# Substitutions in a minibinder against a DUF982 protein

The target was the DUF982 domain-containing protein from Agaricicola taiwanensis.

Target sequence: MDTKPFRDVTLQTRQIGRYLVIADTVRALRFLTDEWPGEQTDERQAAELICREVLEGKEPPELARLALVHAAKASGVFIADDPRPRR

Starting binder sequence: QEEEEEEEEEEEWIRRALRRAYRFLQYSQSPADYRRFAREIRRKIRRRRRRLSRVGRLYLVFFKALQRLAEEREEEARRRRRQ

A model of the two together, with the target as the first chain:
Amino acid sequence: MDTKPFRDVTLQTRQIGRYLVIADTVRALRFLTDEWPGEQTDERQAAELICREVLEGKEPPELARLALVHAAKASGVFIADDPRPRR
Amino acid sequence: QEEEEEEEEEEEWIRRALRRAYRFLQYSQSPADYRRFAREIRRKIRRRRRRLSRVGRLYLVFFKALQRLAEEREEEARRRRRQ
Repeated sequence: MDTKPFRDVTLQTRQIGRYLVIADTVRALRFLTDEWPGEQTDERQAAELICREVLEGKEPPELARLALVHAAKASGVFIADDPRPRR
Repeated sequence: QEEEEEEEEEEEWIRRALRRAYRFLQYSQSPADYRRFAREIRRKIRRRRRRLSRVGRLYLVFFKALQRLAEEREEEARRRRRQ
């Protein structure tokens, strides 16, 4: 199964000092459906739909990343915006 | 029959609008472009609110999210220029 990878997203969990890195659409979908710590919002549901469409090959993987980021911001899930600045 | 064609046409329109919005955000960074984009999205959302399938409503939620992002980028760009 093609996991439809995208540029990583680092989320800070509720547990201090613990981060979750999501870098493909399969992981994003699992997080949205099974591990979502925020409120049930329309944005979470839409992100789930977009991820499923990406896995079916109907949308580019970058949309799944964008939808995940937006759903996280809408629900107050913290996103570490910096993929490590590398020199 | 006519209603079925309208629903399919609306869903297709939403999918095309989503792809256009995504490409617009990838390739445009100017404040004027974001403002024009956000205005167009708001107008289209208002026209489509009446009746959508469940799938169409969820795509529309994501489309609104792109509109909000474009508006936020415009506000940030304007704020930075005043500094």

Every structure and outcome described here was predicted by computer, and none was measured in an experiment.

## 1. Leu66Gln

Leu66Gln, in the binder's third helix, was predicted to be harmful. The binder's leucine had rested against the target's own Leu66, and with glutamine the complex could not be placed reliably. No new contacts could therefore be read, but a polar amide is plausibly a poor partner for that hydrocarbon side chain. The starting design remained the template, the design on which the next variant was built.

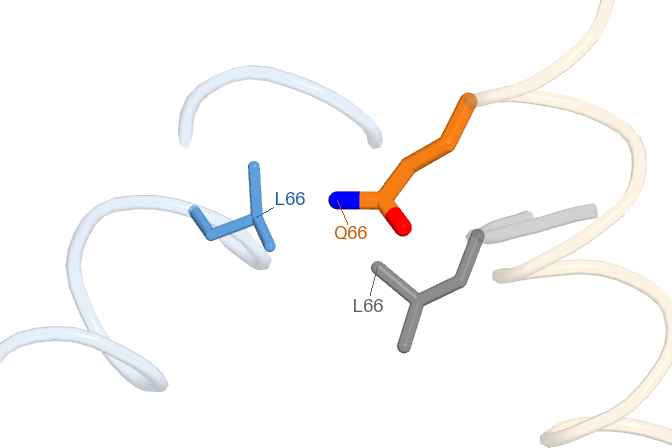
Binder Leu66Gln is shown near target Leu66, with the variant overlaid on the earlier pose, the old side chain gray, the new one orange and the target blue. In every panel, a dashed line is a polar contact in that particular model; only those that persist from model to model count as bonds in the text.

## 2. Ala65Gly

The Ala65Gly variant was predicted to bind better and became the template. This third-helix alanine had lain against target His70, which glycine only grazed. Meanwhile, binder Tyr22 reached target Leu66, and binder Glu72 formed a salt bridge with target Lys73. Glycine usually destabilizes a helix, but removing the methyl group may have let this one settle more comfortably against the target.

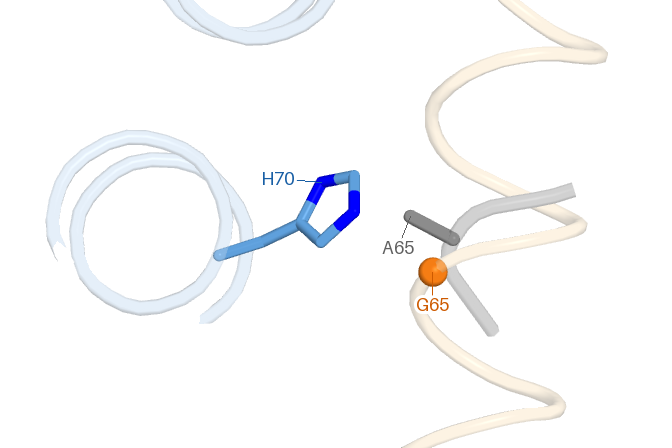
Binder Ala65Gly is shown beside target His70.

## 3. Val55Arg

Val55Arg, early in the third helix, was computed to be favorable and was carried forward. Valine had made a nonpolar contact with target Leu49, whereas the longer, positively charged arginine formed a salt bridge with target Glu53. That charge pairing apparently outweighed both the valine's contact and the one between binder Tyr22 and target Leu66, which also disappeared.

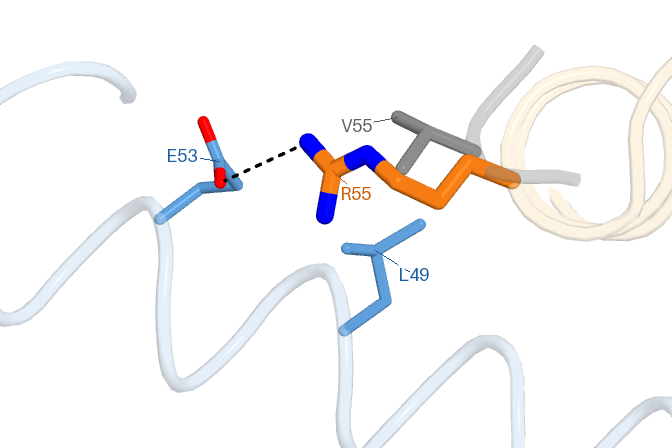
Binder Val55Arg is shown with target Leu49 and Glu53.

## 4. Glu8Arg

Glu8Arg was predicted to be harmless but no improvement, and the template kept its glutamate. Neither side chain at this first-helix position engaged the target consistently, which probably explains why even a charge reversal mattered so little.

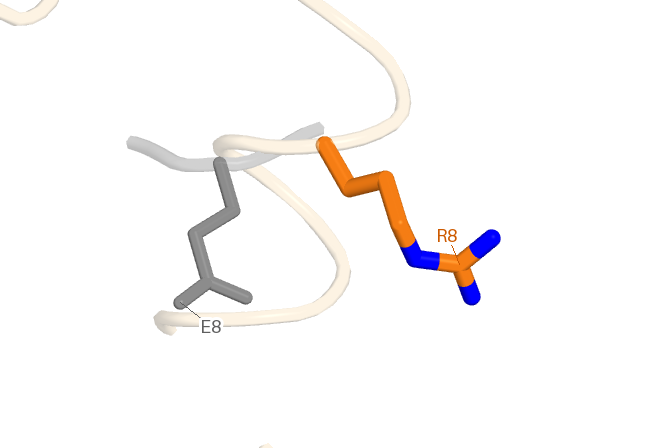
Binder Glu8Arg is shown with no target residue near enough to draw.

## 5. Arg19His

With Arg19His in the first helix, predicted binding was essentially unchanged. Arginine's salt bridge to target Glu59, a loop residue, gave way to a hydrogen bond from histidine. Binder Tyr59 also hydrogen-bonded to that glutamate, and binder Tyr22 and Leu25 met target Leu66. The new contacts may simply have offset the lost charge pair. The template was left as it was.

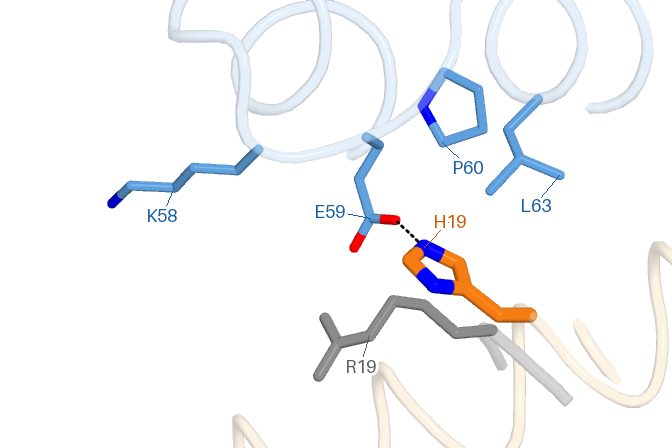
Binder Arg19His is shown with target Lys58, Glu59, Pro60 and Leu63.

## 6. Tyr22Val

Tyr22Val was predicted to boost binding and entered the template. The first-helix tyrosine had spread across target Pro60, Glu62 and Leu63, while valine reached only Pro60. Binder Leu18 now leaned against target Glu59, and binder Leu25 against target Leu66. The Arg19 salt bridge to target Glu59 was lost, as was the contact of binder Phe62 with target Leu66. These exchanges did not clearly explain the gain, although a compact side chain may have let the helix sit more easily.

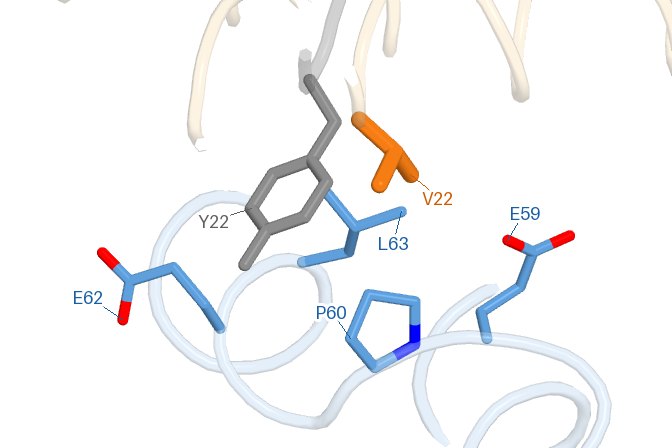
Binder Tyr22Val is shown with target Glu59, Pro60, Glu62 and Leu63.

## 7. Trp13Phe, Ile14Leu, Leu18Ile and Arg19His

Together, the first-helix substitutions Trp13Phe, Ile14Leu, Leu18Ile and Arg19His were predicted to be helpful, and all were adopted. Positions 13 and 14 had no lasting hold on the target before or after. Leu18 had lain against the charged target Glu59, whereas Ile18 found a more natural nonpolar partner in target Leu63. His19 hydrogen-bonded to Glu59, which Arg19 had stopped engaging.

Elsewhere, binder Val22 moved from target Pro60 to Leu66, binder Phe62 regained that same leucine, and binder Arg57 formed a salt bridge with target Asp42. No single substitution could be credited, and Arg19His alone had been neutral on an earlier template.

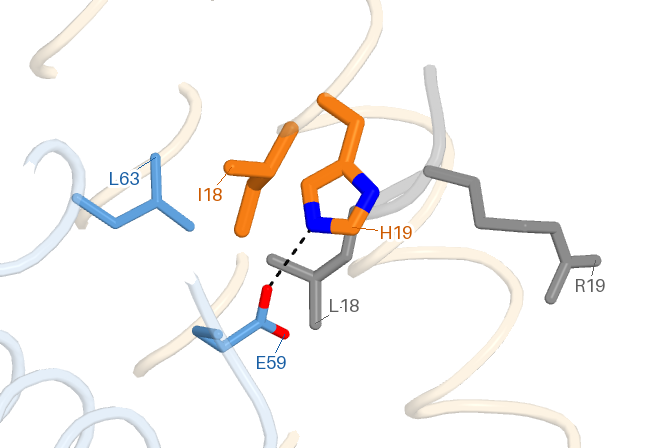
Binder Leu18Ile and Arg19His are shown with target Glu59 and Leu63.

## 8. Val61Thr, Arg68Glu and Ala70Ile

The third-helix combination of Val61Thr, Arg68Glu and Ala70Ile was computed to be neutral and was not kept. Threonine, similar in shape to valine, lay against the same target residues, Asp42, Glu43 and Ala46. Glu68 only brushed target His70, where arginine had made no regular contact, and binder position 70 stayed out of the interface. The salt bridge from binder Arg57 to target Asp42 disappeared with no evident net cost.

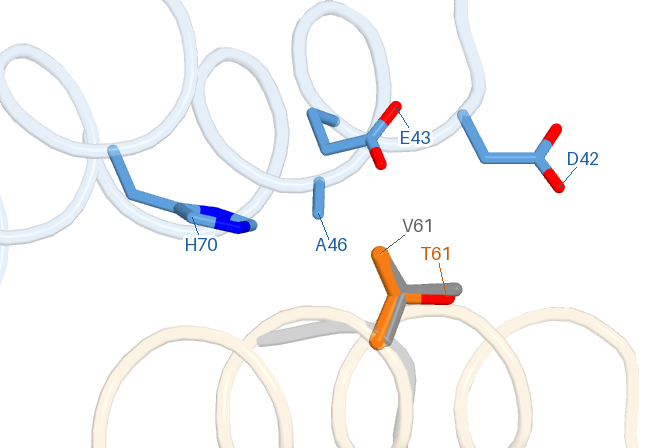
Binder Val61Thr is shown with target Asp42, Glu43, Ala46 and His70.

## 9. Arg15Tyr

Arg15Tyr was predicted to diminish binding sharply, so arginine was retained. This first-helix residue had paired with target Glu53 in the starting design, and by now it lay along target Glu59 and formed a salt bridge with it. Tyrosine made only glancing contact with target Lys58 and Glu59, and binder Val22 shifted from target Leu66 to Leu63. The long, positive side chain had probably anchored the helix at this acidic site in a way a neutral ring could not.

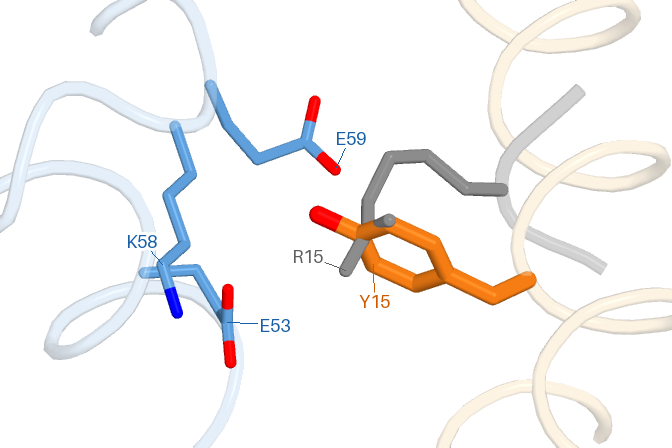
Binder Arg15Tyr is shown with target Glu53, Lys58 and Glu59.

## 10. Val61Thr

On its own, Val61Thr was predicted to bind about as well as the template, which stayed unchanged. Threonine again preserved valine's contacts with target Asp42, Glu43 and Ala46. This partly polar site seemed to accept a small branched side chain with or without a hydroxyl group.

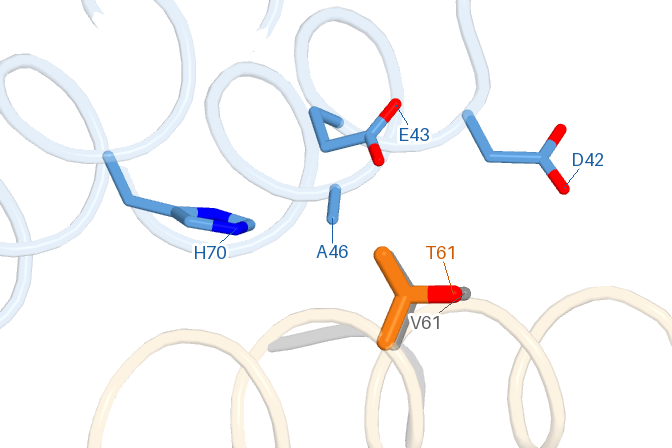
Binder Val61Thr is shown among target Asp42, Glu43, Ala46 and His70.

## 11. Gln1Ser, Val61Thr and Arg68Met

The variant carrying Gln1Ser, Val61Thr and Arg68Met was computed to be favorable and replaced the template. Position 1, at the binder's N-terminus, remained uninvolved with the target, and Thr61 kept valine's contacts. Met68 settled against target His70 and Lys73, which arginine had not engaged, while binder Arg57 lost its salt bridge to target Asp42.

A flexible, uncharged methionine can lie along a histidine ring and a lysine's hydrocarbon stem without charge repulsion. Since Val61Thr alone had been neutral, Met68 was a plausible contributor, but its effect was never isolated.

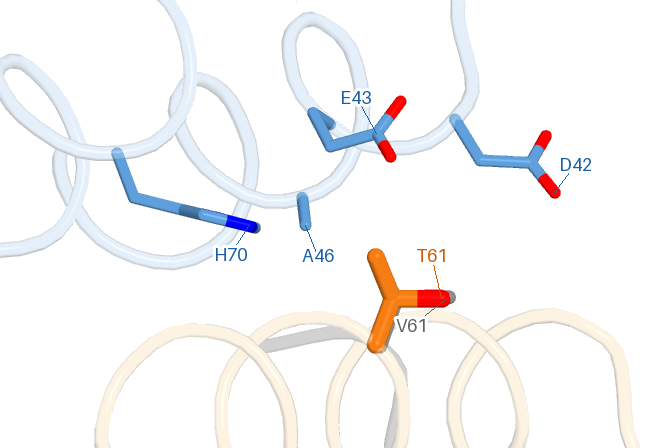
Binder Val61Thr is shown near target Asp42, Glu43, Ala46 and His70.

## 12. Gly56Ala

Gly56Ala was predicted to be harmful and was dropped. Neither residue at this third-helix position made regular contact with the target. Binder Arg57 recovered its salt bridge to target Asp42, but binder Met68 lost target Lys73. The added methyl group may have shifted the helix, though the contacts left the cause uncertain.

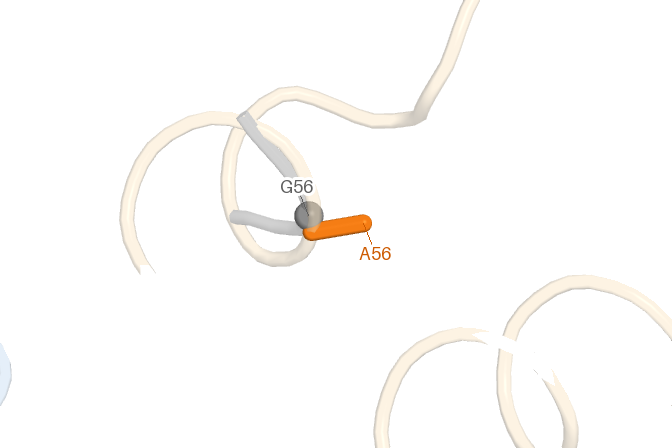
Binder Gly56Ala is shown with no target residue within drawing range.

## 13. Leu69Gln

The Leu69Gln variant was predicted to bind worse, leaving the template in place. This third-helix leucine had rested against target Lys73, whereas glutamine merely skimmed target Leu66. The neighboring binder Met68 lost its contact with Lys73 too. The two nonpolar side chains may have covered the lysine's stem together, an arrangement that a polar amide would support poorly.

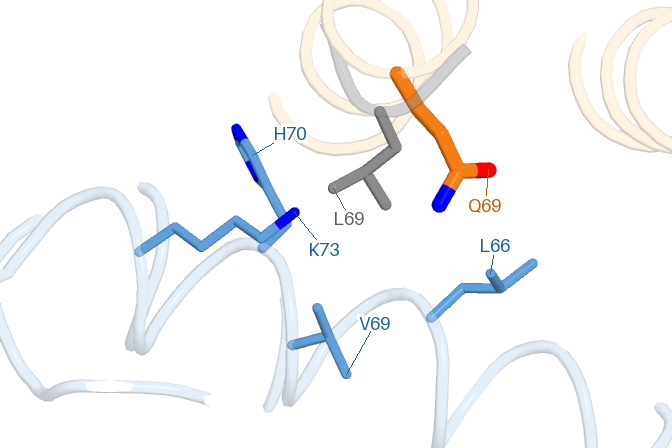
Binder Leu69Gln is shown with target Leu66, Val69, His70 and Lys73.

## 14. Glu72Asp

Glu72Asp, farther along the third helix, was predicted to be harmless, with no gain to carry forward. The shorter aspartate maintained the salt bridge to target Lys73, and binder Leu69 added a contact with target Leu66. Either acidic side chain seemed long enough, perhaps because lysine is flexible.

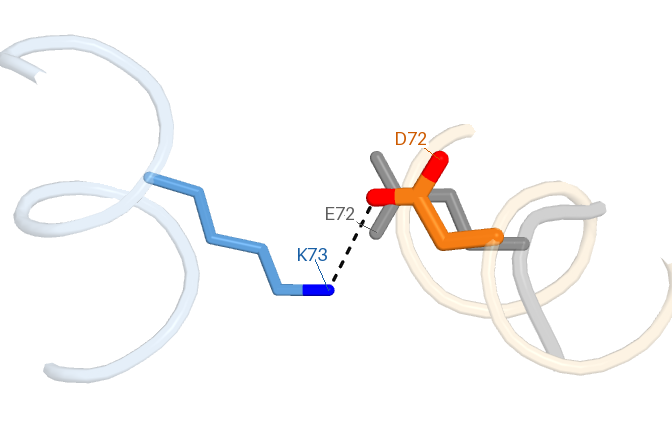
Binder Glu72Asp is shown with target Lys73.

## 15. Leu25Ala

Leu25Ala was computed to be strongly unfavorable and was discarded. The first-helix leucine had been in only marginal contact with target Leu66, and alanine lost even that. Binder Val22 slid from target Leu66 to Leu63, while binder Leu69 reached target Leu66 and binder Tyr59 hydrogen-bonded to target Glu53. Such modest changes did not account for so large a penalty. The leucine's bulk may have supported the packing of the binder's own helices.

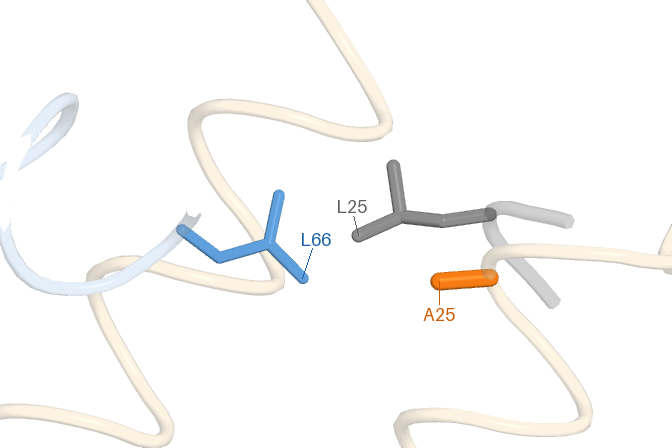
Binder Leu25Ala is shown with target Leu66.

## 16. Arg54Ser, Thr61Ala, Met68Asn and Leu69Thr

Combining Arg54Ser, Thr61Ala, Met68Asn and Leu69Thr in the third helix was predicted to diminish binding greatly, and none was kept. Ser54 lacked arginine's hydrogen bond to target Gln45. Ala61 retained only a faint contact with target Asp42, giving up Glu43 and Ala46. Asn68 lost methionine's hold on target His70 and Lys73, and Thr69 exchanged leucine's contact with Lys73 for a hydrogen bond to His70. Binder Val22 also left target Leu66. Smaller side chains probably thinned the interface along the whole helix, but their separate effects could not be resolved.

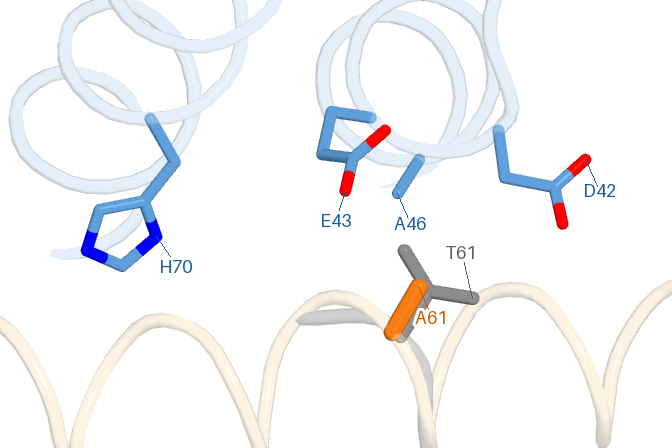
Binder Thr61Ala is shown with target Asp42, Glu43, Ala46 and His70.

## The resulting design

Variant 11 was the best overall. It had a confidently modelled interface and was predicted to bind far better than the starting design. It carried Gln1Ser, Trp13Phe, Ile14Leu, Leu18Ile, Arg19His, Tyr22Val, Val55Arg, Val61Thr, Ala65Gly and Arg68Met.

Final binder sequence: SEEEEEEEEEEEFLRRAIHRAVRFLQYSQSPADYRRFAREIRRKIRRRRRRLSRRGRLYLTFFKGLQMLAEEREEEARRRRRQ

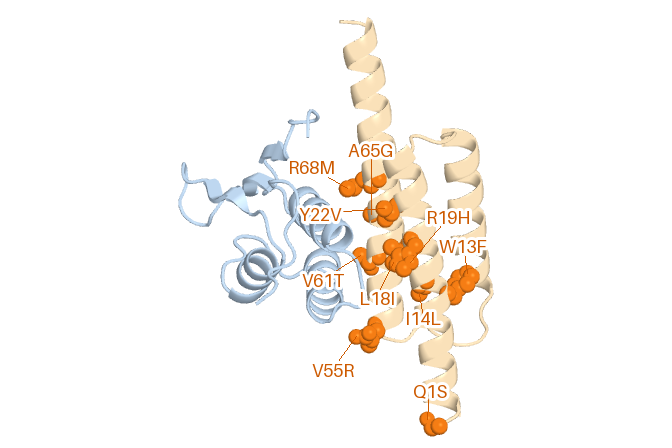
The final complex is shown with the target pale blue, the binder pale orange and the side chains that differ from the start as orange spheres.

## What the predictions favored

The predictions favored a largely nonpolar center. Binder Leu58 and Tyr59 covered the region of target Ala46, Leu49 and Ile50, while Phe62 lay against target Ile50, Leu66 and Ala67, although these three binder residues were never varied. Binder Val22 and Leu66 also met target Leu66. Compact residues suited several sites: valine over tyrosine at binder position 22, glycine over alanine at 56 and 65, and either valine or threonine at 61.

Around that center, the predictions favored complementary charges, with binder Arg15 facing target Glu59, Arg55 facing target Glu53, and an acidic residue at 72 facing target Lys73. Binder His19 and Arg54 added hydrogen bonds to target Glu59 and Gln45. Near target His70 and Lys73, the best design placed the nonpolar Met68 and Leu69.

The changes to avoid, on these predictions, were glutamine at binder positions 66 or 69 and, above all, tyrosine in place of Arg15, alanine in place of Leu25, and shrinking positions 54, 61, 68 and 69 together.